# Exploring a minibinder's interface with a putative sugar epimerase

The target is a putative cupin superfamily sugar epimerase from Actinomycetes.

Target sequence: MRSDDLIASLDLAPHPEGGCFRRVYTSPLSLGDRAAVTSIYYLMTSAQPEGRLHRNRSDILHYHLEGGPIDYLLLGPDGDLRHERLHADRRDLLVPGGCWKASRLPAGVTYALVAEVVTPGFDFADHEFGTEAALAGSPHLDELRPFLHP

Starting minibinder, 91 residues: MLKLRDVHRRSADESKDLIGAAAFYVRPILERGGSSESPAIFRALAAAFERRAARRLESGETRESLRKIAKVFERFAEDPSNEDELRELLN

The site centres on the target's Asp11 to Pro16 stretch, with Phe21, Arg23, Phe124 and the C-terminal tail nearby. The binder meets it with helices 2 and 3. Every structure and binding effect here comes from computation, not experiment. Each design makes one replacement in the incumbent, the best binder so far.

## 1. Asp17 to Leu

Q: Binder Asp17, in helix 2, rests against target Phe21 and forms a salt bridge with Arg23. Does Leu make the binder less effective in the prediction?

A: No, about equally effective, so the incumbent stays. Leu touches target Phe21, Arg23, Phe122 and Phe124, and binder Glu14 now meets Arg23. The added packing may offset the lost salt bridge.

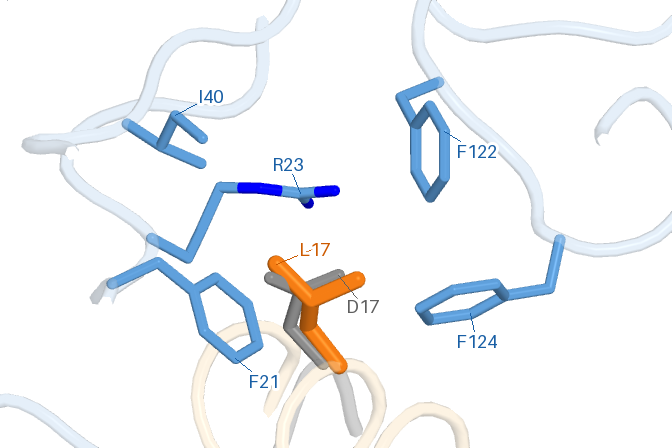
Asp17 (gray) to Leu (orange), with target Phe21, Arg23, Phe122 and Phe124 (blue). These views use one predicted model apiece and draw its polar contacts as dashes; the text counts only contacts that most of the models share.

## 2. Ala48 to Glu

Q: Binder Ala48, in helix 3, sits against target Ala13. How should the Glu variant rank against the incumbent in predicted binding?

A: Far below it. No reliable binding arrangement emerges, perhaps because a longer side chain cannot fit at this close approach.

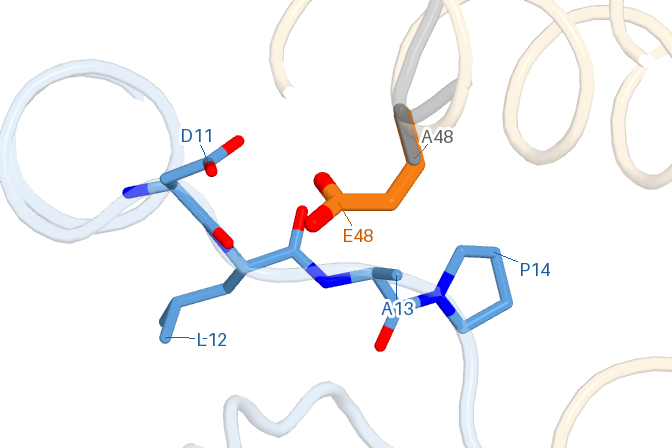
Ala48 to Glu, overlaid on the earlier pose, with target Asp11 through Pro14.

## 3. Asp17 to Val

Q: What affinity change is expected when binder Asp17, with its contacts to target Phe21 and Arg23, becomes Val?

A: An increase, and this design becomes the incumbent. Val touches both residues without the salt bridge. Since Leu brings no gain, compact shape probably matters alongside nonpolar character.

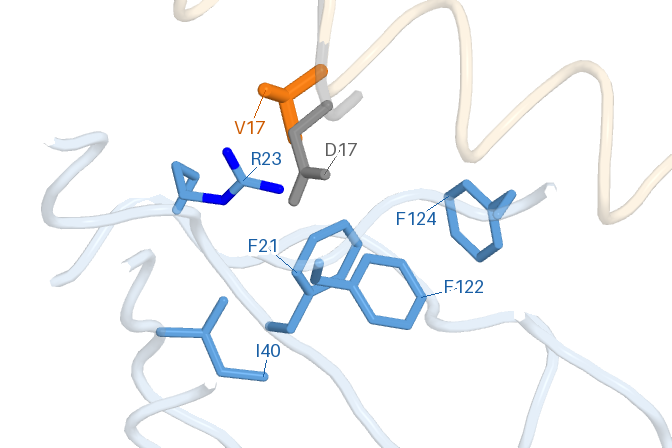
Asp17 to Val, with target Phe21, Arg23, Phe122 and Phe124.

## 4. Pro28 to Val

Q: Binder Pro28, in helix 2, grazes target His149. With Val there, is the binder predicted to attach better?

A: No, far less well. Val also just brushes His149, while binder Phe24 loses contact with target Phe124. These small changes do not readily explain so large a drop.

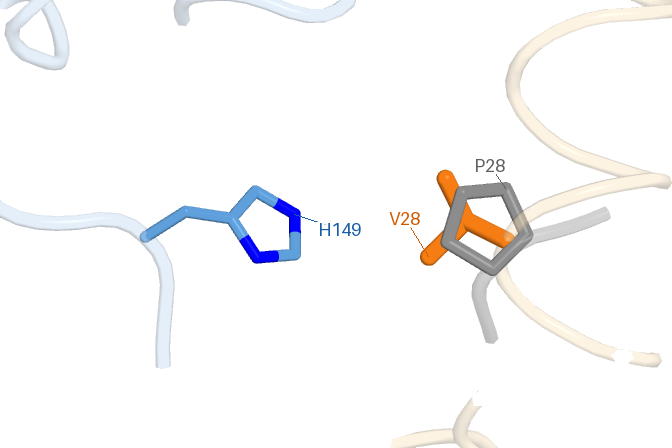
Pro28 to Val, with target His149.

## 5. Leu45 to Met

Q: Binder Leu45, in helix 3, lies against target Pro14. Does Met make the modelled binding less effective?

A: Yes, far less. The binder can no longer be placed with confidence. Leucine's branched shape may fit the proline ring in a way that flexible Met cannot.

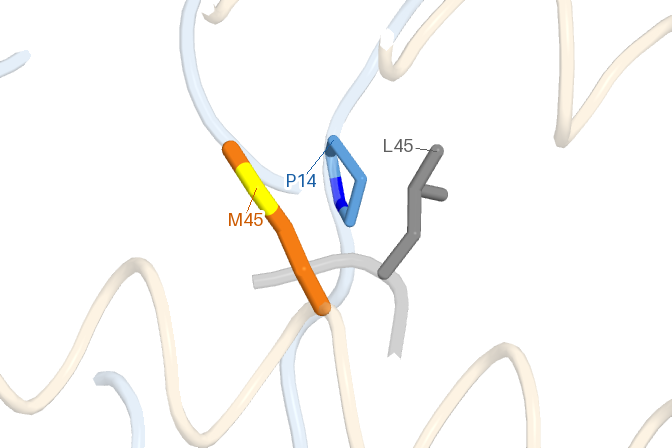
Leu45 to Met, with target Pro14.

## 6. Ala48 to Trp

Q: Where should predicted binding rank when binder Ala48, touching target Ala13, becomes Trp?

A: Far below the incumbent's. The model finds no convincing complex, and the bulky ring plausibly holds helix 3 off the target.

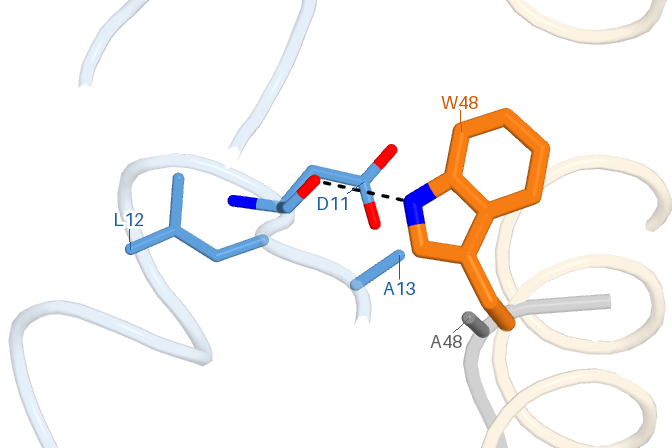
Ala48 to Trp, with target Asp11, Leu12 and Ala13.

## 7. Ala21 to Gly

Q: Binder Ala21, in helix 2, nestles against target Phe21 and Phe124. What is the expected affinity change with Gly?

A: A large decrease. The binder sits differently, with Gly only skimming target Pro14, His15 and Pro16. Losing the methyl group probably removes a nonpolar anchor and may loosen the helix.

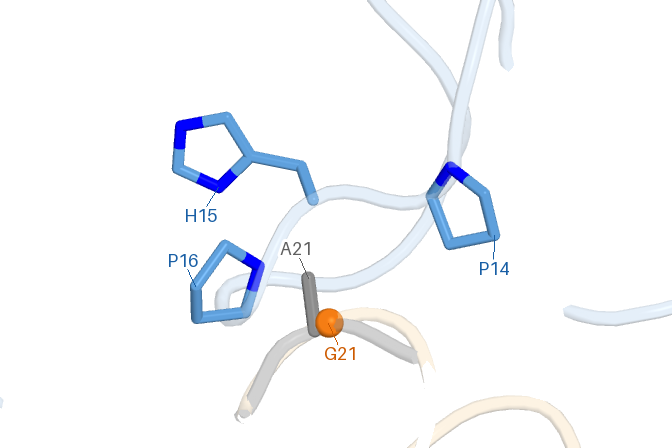
Ala21 to Gly, the old binder overlaid on the new pose, with target Pro14, His15 and Pro16.

## 8. Ala48 to Leu

Q: If Leu replaces binder Ala48 against target Ala13, is the binder predicted to attach better?

A: No, much less well, and its placement is uncertain. Charged, aromatic and aliphatic replacements all fare badly here, which points to size as the problem.

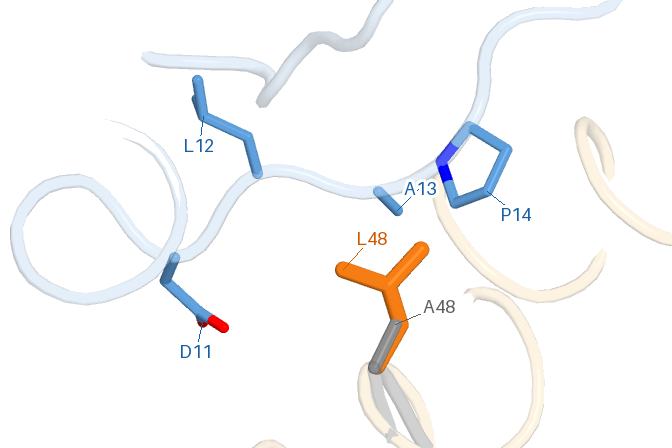
Ala48 to Leu, overlaid on the earlier pose, with target Asp11 through Pro14.

## 9. Arg32 to Tyr

Q: Binder Arg32, in helix 2, lightly touches target His149 and Pro150. Does Tyr render the binder less effective in the model?

A: Yes, far less effective, with no dependable pose. Arginine's slight contacts leave the reason unclear.

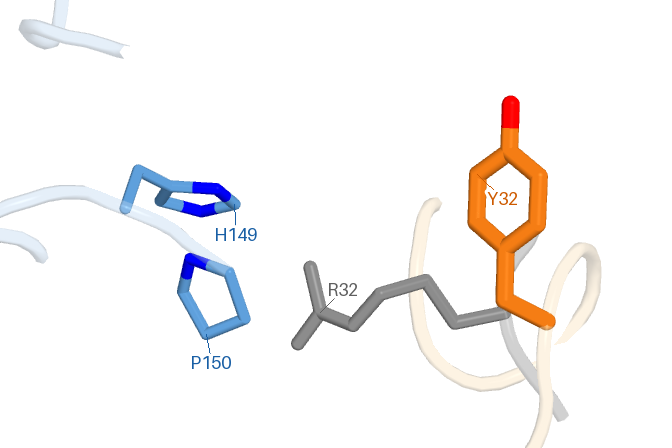
Arg32 to Tyr, with target His149 and Pro150.

## 10. Val17 to Arg

Q: Binder Val17 leans on target Phe21 and Arg23. How should the Arg variant rank in predicted binding?

A: Far below the incumbent. No trustworthy complex results, possibly because a long, positive side chain crowds the patch and repels target Arg23.

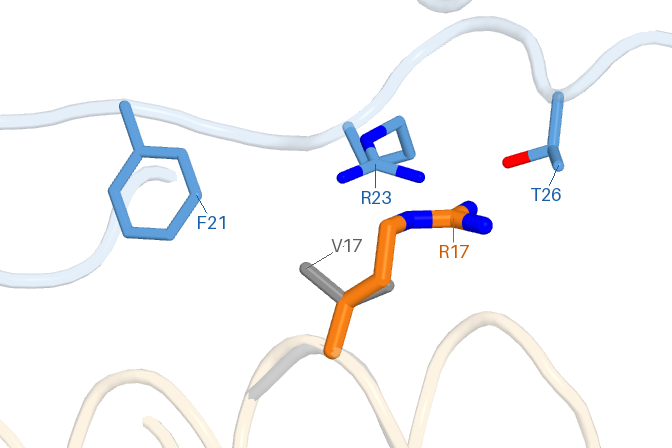
Val17 to Arg, overlaid on the earlier pose, with target Phe21, Arg23 and Thr26.

## 11. Tyr25 to Gln

Q: Binder Tyr25, in helix 2, spans target Pro14, His15 and Pro16. What affinity change is expected with Gln?

A: A large decrease, leaving the binding geometry unresolved. Aromatic rings stack well against prolines, and Gln likely lacks the broad face this stretch needs.

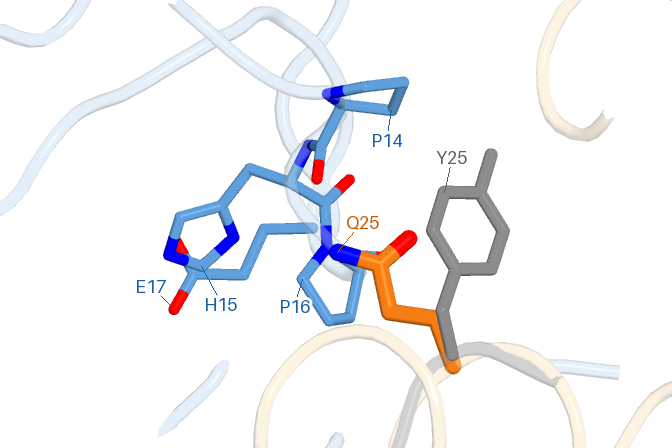
Tyr25 to Gln, overlaid on the earlier pose, with target Pro14 through Glu17.

## 12. Leu45 to Lys

Q: When binder Leu45, against target Pro14, becomes Lys, does the modelled binder attach better?

A: No, far less well, and it finds no clear seat. As with Met, the branched shape is lost, and burying a charge may add a further cost.

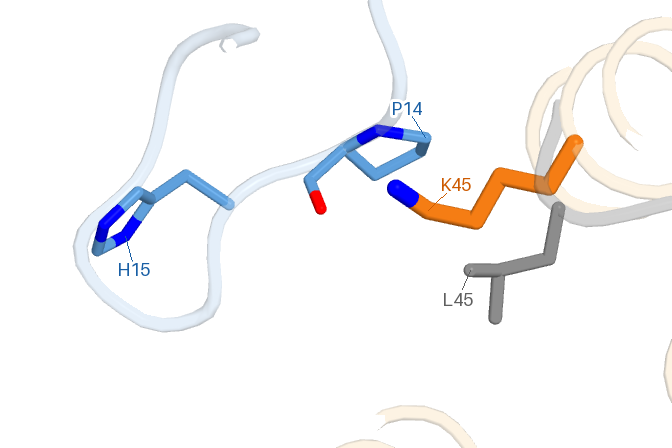
Leu45 to Lys, overlaid on the earlier pose, with target Pro14 and His15.

## 13. Arg51 to Leu

Q: Binder Arg51, in helix 3, forms a salt bridge with target Asp11 and a hydrogen bond to the Leu12 backbone. Does Leu make predicted binding less effective?

A: Yes, far less, and the complex becomes uncertain. A leucine side chain can make neither polar interaction, which probably explains the loss.

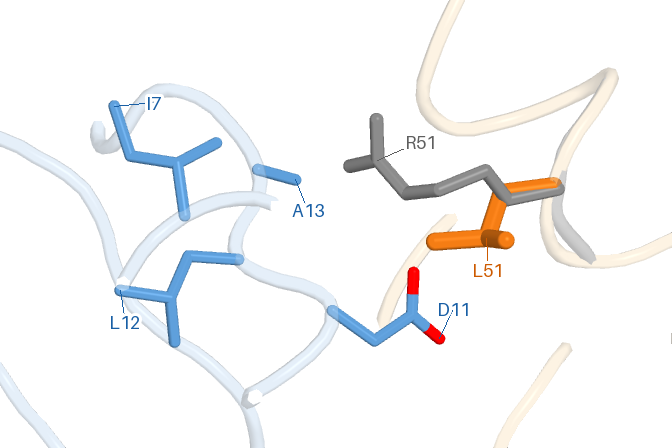
Arg51 to Leu, overlaid on the earlier pose, with target Ile7, Asp11, Leu12 and Ala13.

## 14. Val17 to Gln

Q: How should computed binding rank when binder Val17, touching target Phe21 and Arg23, becomes Gln?

A: Below the incumbent's. Gln touches and hydrogen-bonds to Arg23 but loses Phe21, suggesting that the nonpolar contact is worth more than the new bond.

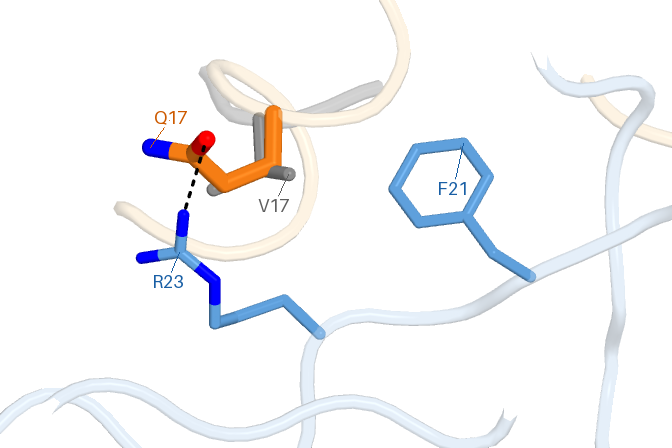
Val17 to Gln, with target Phe21 and Arg23.

## 15. Pro28 to Glu

Q: Binder Pro28 only just reaches target His149. What is the expected affinity change with Glu?

A: An increase, so Glu28 joins Val17 in the incumbent. Glu hydrogen-bonds to His149, binder Arg32 hydrogen-bonds to the target's Pro150 backbone, and binder Ile41 meets target Pro14. These gains apparently outweigh binder Ala21 and Phe24 losing touch with target Phe124.

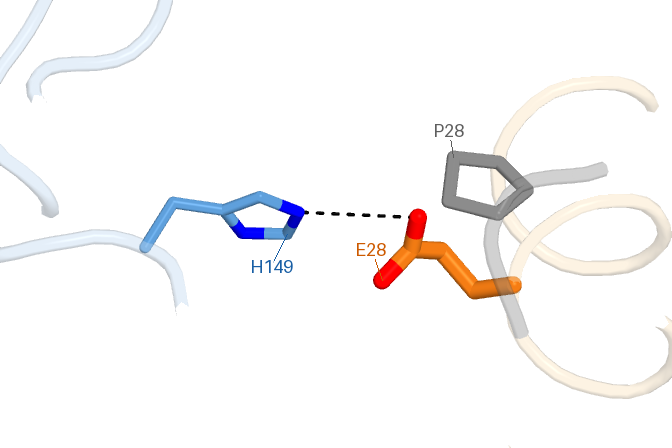
Pro28 to Glu, with target His149.

## 16. Phe24 to Ile

Q: Binder Phe24, in helix 2, now contacts target Pro16 and Phe129. With Ile instead, is the binder predicted to attach better?

A: Yes, and Ile24 is carried forward too. It touches target Pro16 and Phe124, binder Ala21 regains Phe124, and binder Glu28 forms a salt bridge with target Arg52. The smaller side chain may let helix 2 settle more snugly.

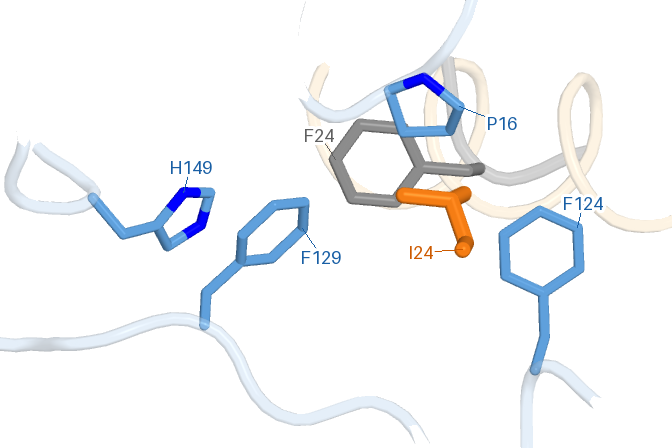
Phe24 to Ile, with target Pro16, Phe124, Phe129 and His149.

## 17. Glu28 to Tyr

Q: Binder Glu28 pairs with target Arg52. Does Tyr render the binder less effective in the prediction?

A: Yes, far less, with no reliable placement. Tyr gives up the negative charge, and the results for Pro and Val also suggest that an acidic group suits this spot.

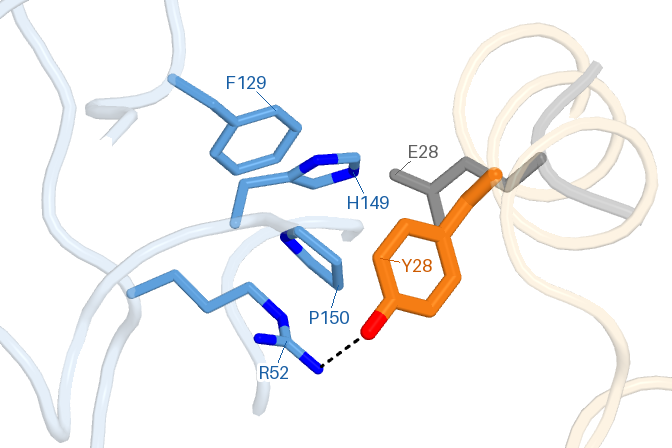
Glu28 to Tyr, with target Arg52, Phe129, His149 and Pro150.

## What this target wants

The best design combines Asp17 to Val, Phe24 to Ile and Pro28 to Glu, and its predicted binding is far better than the starting design's.

Final sequence: MLKLRDVHRRSADESKVLIGAAAIYVREILERGGSSESPAIFRALAAAFERRAARRLESGETRESLRKIAKVFERFAEDPSNEDELRELLN

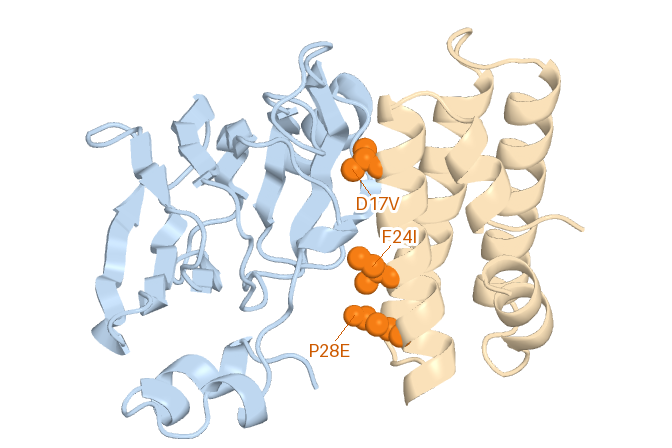
The final complex, with the target pale blue, the binder pale orange and the replaced side chains as orange spheres.

On binder helix 2, the predictions favor compact nonpolar side chains: Val17 against target Phe21 and Arg23, and Ala21 and Ile24 against target Pro16 and Phe124. They also favor aromatic Tyr25 across target Pro14 to Pro16, and acidic Glu28 near target Arg52. Binder Arg32 is preferred to Tyr, though the reason is unclear.

On helix 3, they favor branched Leu45 against target Pro14, small Ala48 against target Ala13, and positive Arg51 paired with target Asp11.

The predictions argue against long polar side chains at binder position 17, Gly at 21, Gln at 25, Val or Tyr at 28, Met or Lys at 45, added bulk at 48, and giving up the polar contacts at 51.